# Shaping a helical minibinder to a HicB antitoxin

The surface this binder covers combines the strands of a small sheet, a short proline–glycine loop and a neighbouring helical stretch that mixes hydrophobic and charged side chains. It belongs to a HicB family antitoxin from a type II toxin-antitoxin system. Nothing here is measured: every structure and every effect on binding is a computed prediction.

Target sequence: MAKYKEFRVVLERQPDDGYAVYVPELPGCISQGDTRAEAMKNIKEAIELYLSDLTKEELGSLRNRVSIATAKVSALA

Starting binder, 72 residues: METMAELARKIRRLLRAIEPHATPNERYVIEAFRRELEAVENDEDNPEENYIILRQLERTVKAFLRRVKRRA

Folding the sequences together gives this model.
């Protein structure tokens, strides 16, 4: 446990007020919850499981696939 | 050691086993797992990385199945 890791997650609110949640940097790391708080708890556990079997090299390879950026636009759509 | 094809078949079997017990939100997640699996299978350019992804996908789907069974 030399260093903590932070991952950006995407929560998608579902029609039934539940949430699907995924991690762009970790392909296939997906979970859900009936509330935002439950979804966050579940994805955190999923991330921990996902990472538990990866070397630093393997993690680096997966993270290099994905970049998250913002785009500034001149008008509201 | 398991090949990518063997892993993919295991993942599909797990998803089929979950599906009858899934809520609508859980079913959405099952379809998201299927889409990721198909993306990996169709990607000929990154074989080592794809194997890593499949290995982790199987682990994630197994954990999801256990959670669905506990809820059901």
């Amino acid at each position: 446990m030399a260093k903590y890791k932070e991952f950006r997650v995407v929560l998608e609110r579902q029609p039934d007020d539940g949430y699907a949640v995924y991690v762009p940097e970790l392909p296939g790391c997906i979970s859900q919850g009936d509330t935002r708080a439950e979804a966050m708890k579940n994805i955190k556990e999923a991330i921990e499981l996902y990472l538990s079997d990866l070397t630093k090299e393997e993690l680096g390879s997966l993270r290099n696939r994905v970049s998250i950026a913002t785009a500034k636009v001149s008008a509201l759509a | 050691m398991e090949t990518m094809a063997e892993l993919a078949r295991k993942i599909r079997r797990l998803l089929r086993a979950i599906e009858p017990h899934a809520t609508p939100n859980e079913r959405y997640v099952i379809e998201a797992f299927r889409r990721e699996l198909e993306a990996v299978e169709n990607d000929e350019d990154n074989p080592e990385e794809n194997y890593i992804i499949l290995r982790q996908l199987e682990r994630t789907v197994k954990a999801f199945l256990r959670r669905v069974k506990r809820r059901a």

The binder's second helix lies against the target's strands, and its third runs along the helical stretch. Each design applies one or more edits to the template, meaning the best binder so far, and is compared with it. Edited positions always belong to the binder.

## N25H

Binder Asn25, in helix 2, hydrogen-bonds to target Gln32 and to the backbone of target Tyr19 and Gly33. Would N25H make the binder better?

Probably not; predicted binding is worse, so the template stays. Histidine packs against target Gln14, Asp16 and Gln32 and hydrogen-bonds to Asp16 and Asp34, but loses the backbone bonds. Its ring may fit less comfortably here than a small polar group.

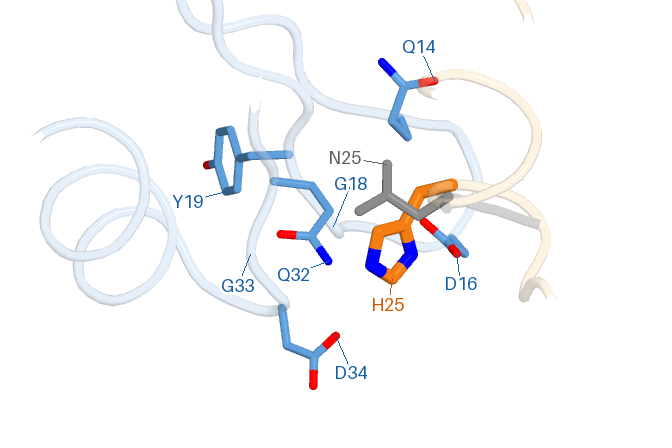
N25H, with the old side chain in gray, the new one in orange and target residues, including Asp16, Tyr19, Gln32 and Gly33, in blue. Here and below, any dashes link polar atoms that lie close in one sampled model; the description keeps to bonds found in a majority of the models.

## Y28F + F33N + E49K

In helix 2, Tyr28 hydrogen-bonds to target Glu12 and rests on Gln14 and Ala20, while Phe33 covers target Ile30. Binder Glu49, in helix 3, forms a salt bridge with target Arg65. Is binding impaired by Y28F + F33N + E49K?

Yes, severely in the prediction, and the template stands. No reliable bound arrangement emerges. Lysine may repel target Arg65, and asparagine is a poor hydrophobic partner, but the effects cannot be separated.

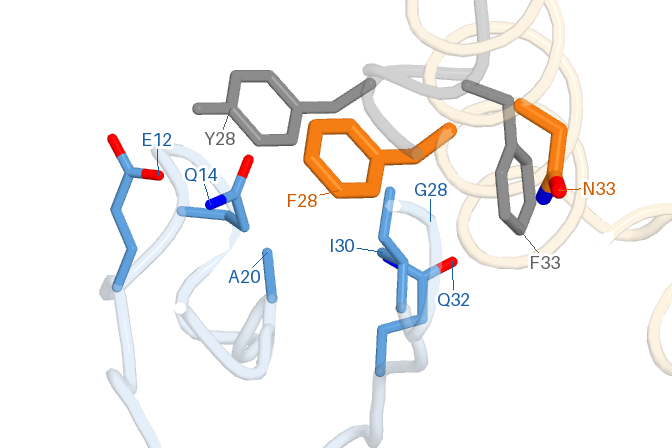
Y28F and F33N near target Glu12, Gln14, Ala20 and Ile30.

## E49S + Q56H + L57P

All three sit in helix 3. Glu49 pairs with target Arg65, Gln56 touches target Tyr50 and Leu54 and hydrogen-bonds to Asp53, and Leu57 lies against target Gly28. What does E49S + Q56H + L57P do to affinity?

It lowers predicted affinity sharply, leaving the template unchanged. The binder cannot be placed with confidence. Proline is a plausible culprit, since it cannot donate the backbone hydrogen bond needed in mid-helix.

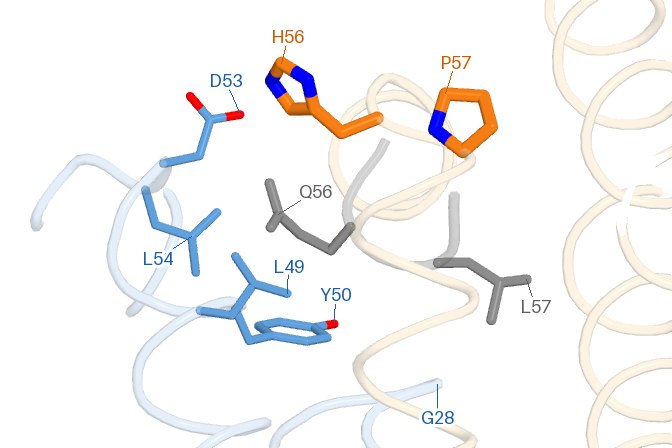
Q56H and L57P laid onto the template's pose, beside target Gly28, Tyr50, Asp53 and Leu54.

## F33A + E36R + E49I

Binder Phe33 covers target Ile30, binder Glu36 lies against the target's Pro27–Gly28 loop, and binder Glu49 pairs with target Arg65. Would dropping F33A + E36R + E49I from the panel mean missing a better binder?

No; predicted binding declines, and the edits are left behind. Alanine only grazes target Ile30, and arginine keeps Pro27 but not Gly28. Isoleucine trades the salt bridge for packing on target Ser61, Leu62 and Arg65. Thinner coverage by helix 2 may outweigh that new packing.

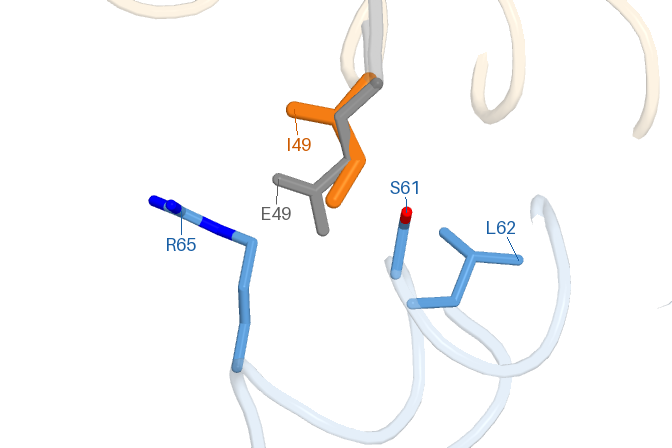
E49I beside target Ser61, Leu62 and Arg65.

## E49P + F64M

Glu49 makes its salt bridge to target Arg65 from early in helix 3, while binder Phe64, farther along, just brushes target Gln32. Does E49P + F64M bring about stronger binding than the template's?

No, predicted binding weakens greatly, so neither edit is kept. Proline still touches target Arg65, without the charge pairing, and methionine finds no lasting partner. The contact changes look too modest to explain this, so disturbed helix geometry or packing within the binder may contribute.

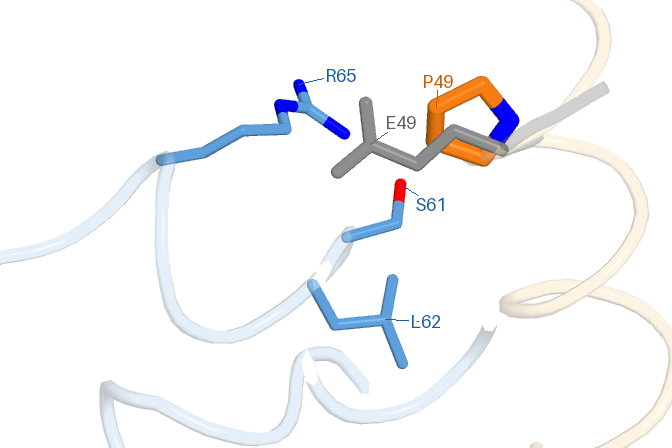
E49P with target Ser61, Leu62 and Arg65.

## N25T + F33W + R59K

Binder Asn25 bonds to the target's strands, and Phe33 covers target Ile30. Binder Arg59, in helix 3, lies along target Leu49 and Asp53, hydrogen-bonding to Ser52 and the Leu49 backbone. Would N25T + F33W + R59K make the binder better?

Probably not; predicted binding looks unchanged, and the template stays. Threonine bonds to target Asp16 instead. Tryptophan keeps target Ile30 and adds a hydrogen bond to the Gly28 backbone. Lysine forms a salt bridge with target Asp53, while binder Arg55 loses its own. Gains and losses may cancel.

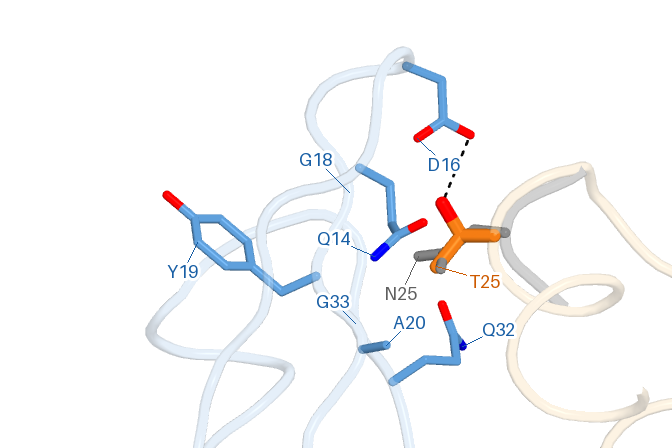
N25T among target Gln14, Asp16, Tyr19, Gln32 and Gly33.

## E26G + Y28M + I52K

Binder Glu26 touches target Gln32, and Tyr28 spans target Glu12, Gln14 and Ala20. In helix 3, Ile52 nestles against target Glu58 and Leu62. Is binding impaired by E26G + Y28M + I52K?

Yes, it is predicted to fall steeply, and the template holds. The model finds no convincing complex. Glycine may loosen helix 2, and lysine puts a charge where a hydrophobic group meets leucine, but neither is tested alone.

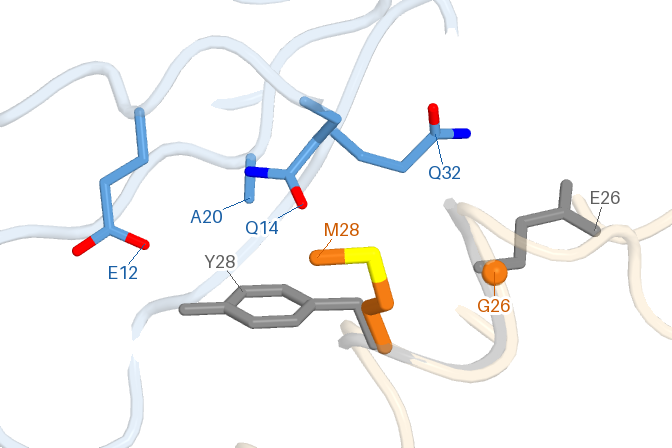
Y28M and E26G laid onto the template's pose, with target Glu12, Gln14, Ala20 and Gln32.

## A63L

Binder Ala63, in helix 3, only just reaches target Leu49. What does A63L do to affinity?

It raises predicted affinity, and this design becomes the template. Leucine packs against target Glu45, Ala46 and Leu49. As the only edit, it earns the credit. It probably fills a gap between the helices, burying nonpolar surface that alanine is too short to cover.

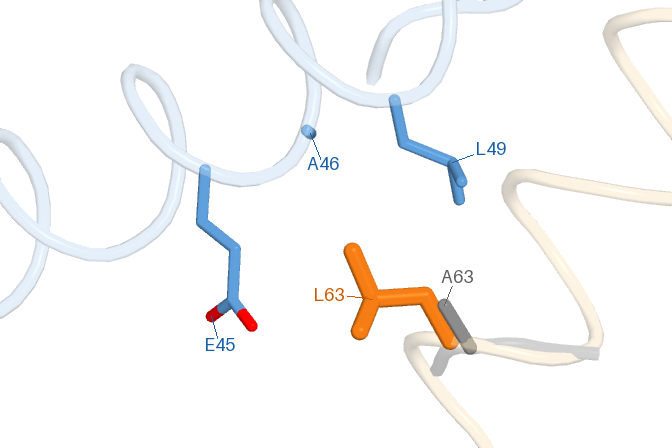
A63L against target Glu45, Ala46 and Leu49.

## Y28F + E36H + I53V

Binder Tyr28 bonds to target Glu12 and rests on Gln14 and Ala20. Binder Glu36 touches target Pro27 and Gly28, and Ile53, in helix 3, bridges target Pro27 and Leu62. Would skipping Y28F + E36H + I53V mean overlooking a better binder?

No; predicted binding declines heavily, and the A63L template remains. Phenylalanine keeps the packing without the hydrogen bond, histidine adds contact with target Ile30, and valine no longer reaches target Leu62. These small changes do not readily explain so large a loss.

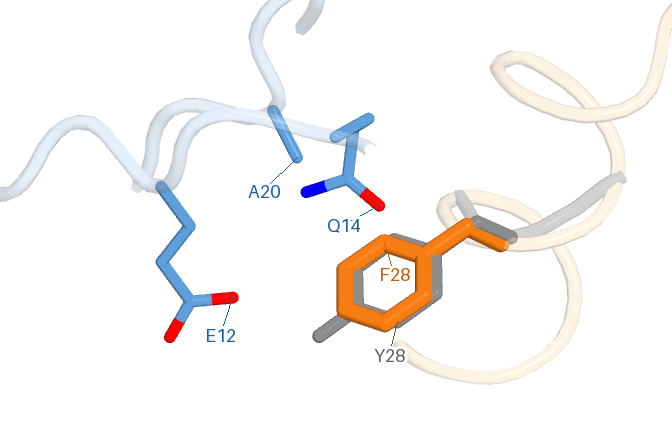
Y28F facing target Glu12, Gln14 and Ala20.

## Y28E + E36D + R59K

Binder Tyr28 bonds to target Glu12, Glu36 touches the target's Pro27–Gly28 loop, and Arg59 meets target Leu49, Ser52 and Asp53. Does Y28E + E36D + R59K bring about stronger binding?

No, predicted binding is far weaker, and the edits are discarded. No trustworthy binding mode appears. Repulsion between the new glutamate and target Glu12 is a reasonable guess, especially as R59K has already appeared in a design that holds steady.

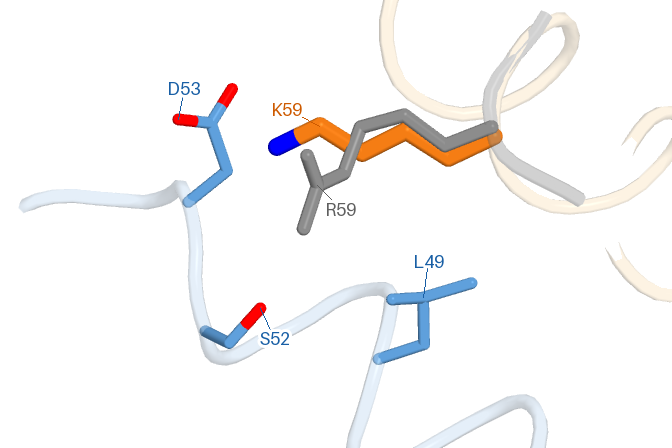
R59K laid onto the template's pose, near target Leu49, Ser52 and Asp53.

## Q56E

Binder Gln56 packs against target Tyr50 and Leu54 and hydrogen-bonds to Asp53. Would Q56E make the binder better?

Probably not; the prediction is much worse, and the template is retained. The binder no longer settles into a dependable position. Glutamate has nearly the shape of glutamine, so charge is the likely cause: it puts an acid beside target Asp53, in partly hydrophobic surroundings.

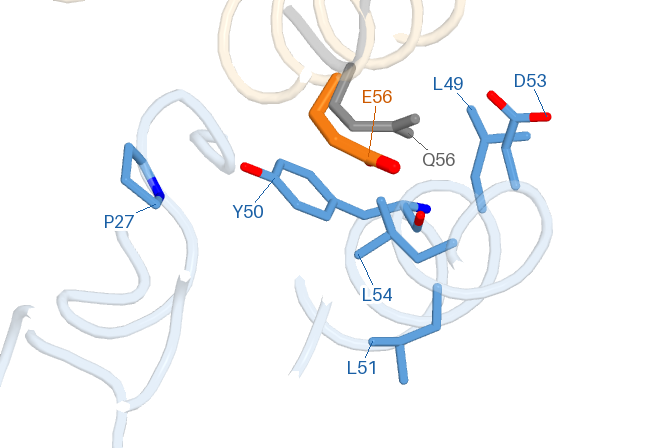
Q56E laid onto the template's pose, among target Tyr50, Asp53 and Leu54.

## Q56G + R59K

Binder Gln56 meets target Tyr50, Asp53 and Leu54. One turn along, Arg59 meets target Leu49, Ser52 and Asp53. Is binding impaired by Q56G + R59K?

Not at all; predicted binding is enhanced, and both edits enter the template. Glycine scarcely touches target Tyr50, while lysine packs on Leu49 and forms a salt bridge with Asp53. Binder Ile52 now reaches target Leu54, and binder Thr60 bonds to the target's Gly28 backbone. Binder Asn25 gives up its bonds to target Tyr19 and Gly33, so these seem dispensable.

Removing a side chain may let helix 3 settle differently, although neither edit can be credited alone.

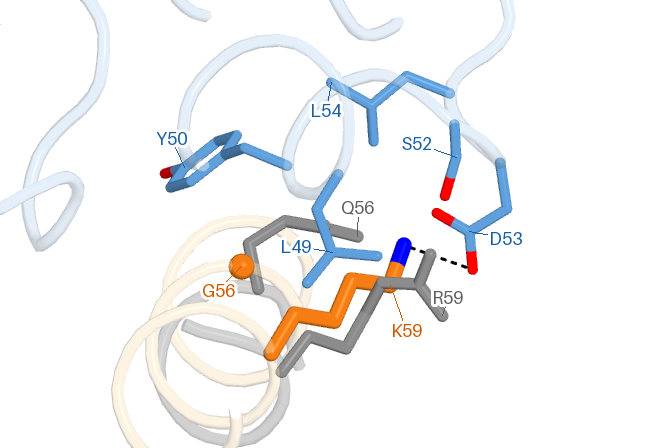
R59K and Q56G with target Leu49, Tyr50, Asp53 and Leu54.

## E49Y + T60V + R67Q

In this template, Glu49 contacts target Ser61 and Arg65. Thr60 packs on target Cys29 and Tyr50 and bonds to the Gly28 backbone. Arg67, late in helix 3, bonds to target Ser31 and Asn42 and pairs with Glu45. What does E49Y + T60V + R67Q do to affinity?

It raises predicted affinity, and all three edits are carried forward. Tyrosine lies against target Leu62 and Arg65, and binder Asn46 gains a hydrogen bond to that arginine. Valine packs on target Cys29, Ala46 and Tyr50, while glutamine largely withdraws from the interface. Better hydrophobic packing plausibly outweighs the lost salt bridges and hydrogen bonds, though each edit's share is unknown.

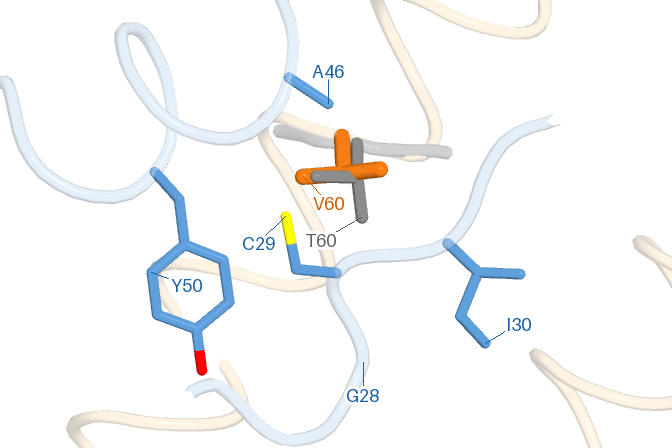
T60V among target Gly28, Cys29, Ala46 and Tyr50.

## N25T + V60Q + L63D

Binder Asn25 now rests on target Gln14. Val60 contacts target Cys29, Ala46 and Tyr50, and Leu63 covers target Glu45, Ala46 and Leu49. Would leaving out N25T + V60Q + L63D cost us a better binder?

No; predicted binding drops a long way, so the template stays. Threonine bonds to target Asp16, and glutamine keeps valine's neighbours while bonding to the target's Ala46 backbone. Aspartate retains only target Leu49. The new hydrogen bonds probably cannot repay the burial of polar groups and the placement of an acid near target Glu45.

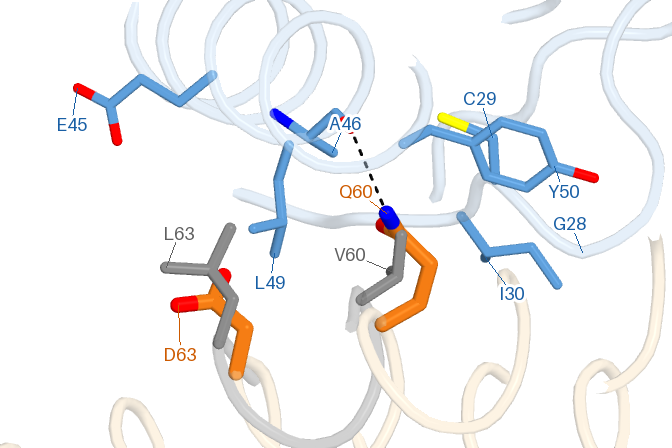
V60Q and L63D facing target Cys29, Glu45, Ala46, Leu49 and Tyr50.

## Y28K + I53Y

Binder Tyr28 spans target Glu12, Gln14 and Ala20, and binder Ile53 touches target Pro27. Does Y28K + I53Y bring about stronger binding?

No, predicted binding weakens markedly, and neither edit is adopted. Lysine merely skims target Gln14 and Pro15. The new tyrosine reaches target Pro27 and Gly28, while binder Ala32 loses target Ile30 and binder Glu36 loses Pro27. The larger ring may be crowding helix 2 away from the loop.

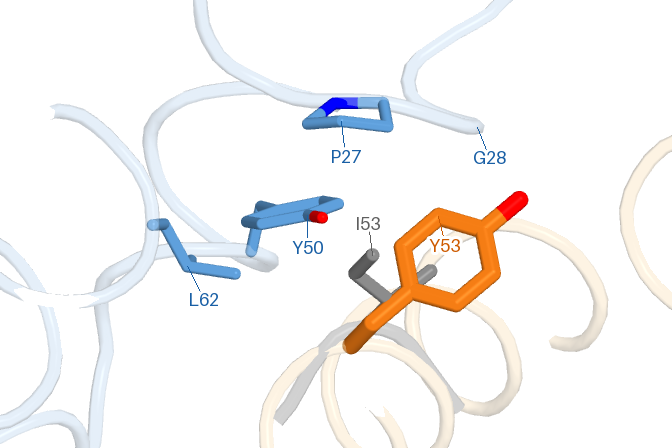
I53Y beside target Pro27, Gly28, Tyr50 and Leu62.

## A32M + E36D + L65R

In helix 2, Ala32 touches target Ile30, and Glu36 touches target Pro27 and Gly28. Binder Leu65, in helix 3, has no persistent target partner. Would A32M + E36D + L65R make the binder better?

Probably not; the prediction is about level, so the template continues. Methionine extends to target Tyr22, aspartate bonds to the target's Gly28 backbone, and arginine stays out of the interface. Binder Val29 loses target Ile30, perhaps offsetting the gains.

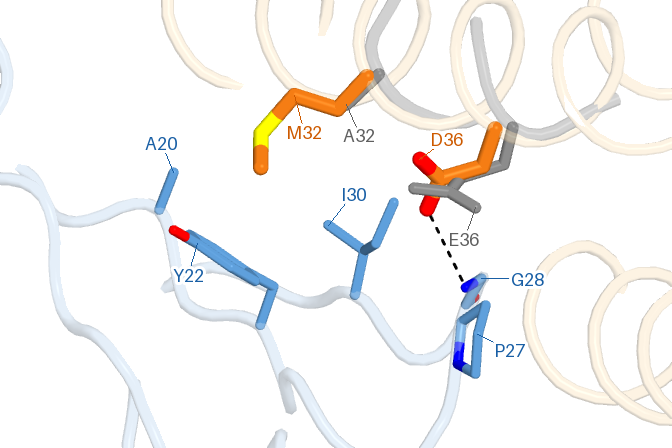
E36D and A32M near target Tyr22, Pro27, Gly28 and Ile30.

## Y49W + R55H + L63I

Along helix 3, Tyr49 rests on target Leu62 and Arg65, Arg55 forms salt bridges with target Asp53 and Glu58, and Leu63 covers target Glu45, Ala46 and Leu49. Is binding impaired by Y49W + R55H + L63I?

Yes, predicted binding is impaired, and the template is kept. Tryptophan holds on to target Arg65 and bonds to Ser61 but leaves Leu62. Histidine hydrogen-bonds to target Asp53 without the salt bridges, and isoleucine misses target Ala46. Weaker charge pairing and a looser fit may both contribute.

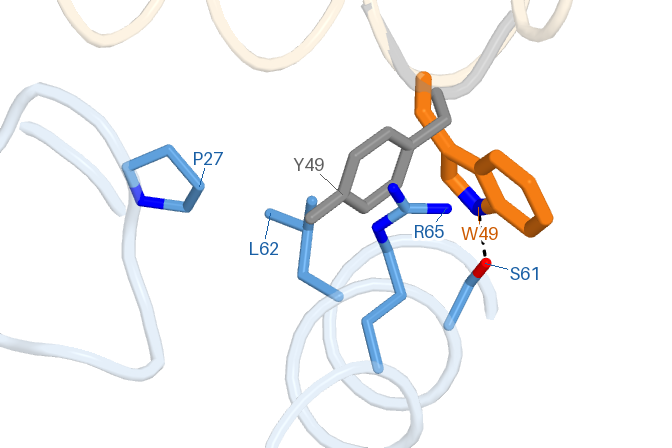
Y49W with target Ser61, Leu62 and Arg65.

## V29W + K59R + L63N

Binder Val29, in helix 2, sits on target Ile30 and Gln32. Lys59 touches target Leu49 and Tyr50 and pairs with Asp53, and Leu63 covers target Glu45, Ala46 and Leu49. What does V29W + K59R + L63N do to affinity?

It lowers predicted affinity substantially, and the template is unchanged. Tryptophan spreads across the target's strands, but binder Tyr28 and Ala32 lose their packing. Arginine preserves the salt bridge, while asparagine keeps only target Leu49. The bulky ring may displace its neighbours, and the polar amide probably replaces leucine poorly.

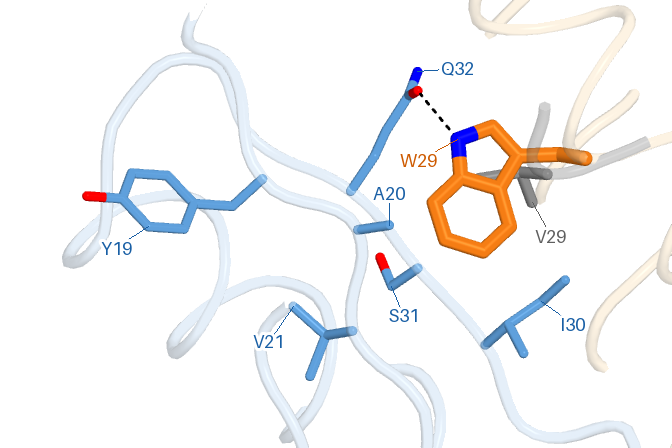
V29W over target Ala20, Ile30, Ser31 and Gln32.

## Y28T

Binder Tyr28 hydrogen-bonds to target Glu12 and packs on Gln14 and Ala20. Would passing over Y28T mean missing a better binder?

No; it is predicted to bind about the same, and the template keeps its tyrosine. Threonine makes only glancing contact with target Gln14, so in this template both the ring and its hydrogen bond appear expendable. Every earlier change at this position comes with other edits, and those large losses cannot simply be blamed on removing tyrosine.

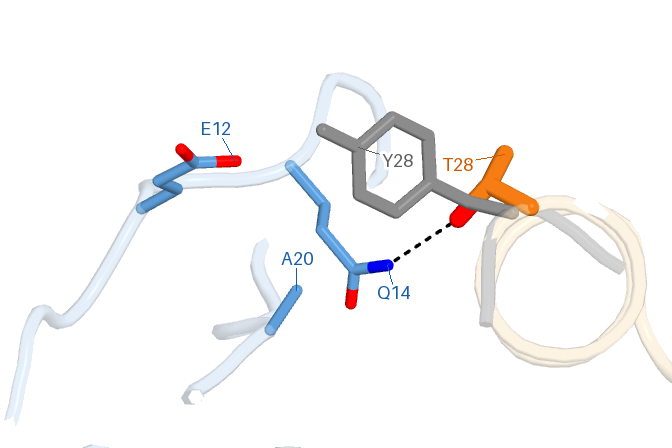
Y28T near target Glu12, Gln14 and Ala20.

## The resulting binder

The best design carries E49Y + Q56G + R59K + T60V + A63L + R67Q, all in helix 3. It is predicted to bind far better than the starting binder, with a confidently modelled interface.

Final sequence: METMAELARKIRRLLRAIEPHATPNERYVIEAFRRELEAVENDEDNPEYNYIILRGLEKVVKLFLRQVKRRA

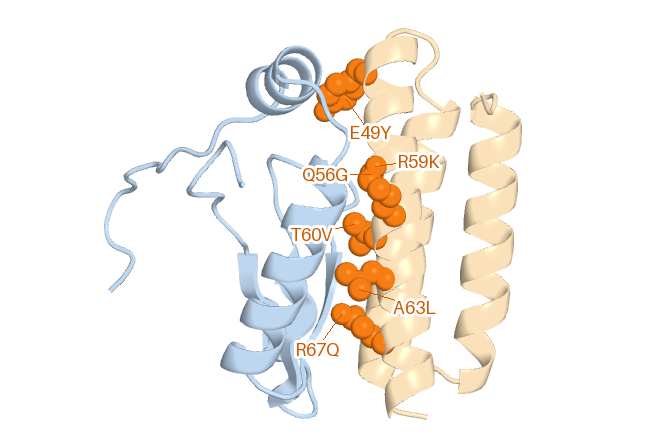
The whole final complex, with the target in pale blue, the binder in pale orange and side chains that differ from the start as orange spheres.

## What this target wants from a binder

Above all, the predictions favor well-fitted hydrophobic side chains along helix 3. The clearest case is leucine at binder position 63, against target Glu45, Ala46 and Leu49. With support only from combined edits, they also favor valine at 60 against target Cys29, Ala46 and Tyr50, and tyrosine at 49 against target Leu62 and Arg65. Binder Ile52, Ile53 and Leu57 complete this face.

Near target Asp53 and Glu58, the favored designs supply positive charge through binder Arg55 and Lys59, with glycine at 56 leaving room. In helix 2, binder Val29, Ala32 and Phe33 cover target Ile30, whereas position 28 can make do with threonine.

The predictions argue most directly against an acid at binder position 56. Less certainly, they disfavor polar residues at 60 and 63, proline in helix 3, and large rings at 29 and 53. Histidine at 25 also lowers predicted binding despite forming new hydrogen bonds, so an added contact needs to be weighed against what it displaces.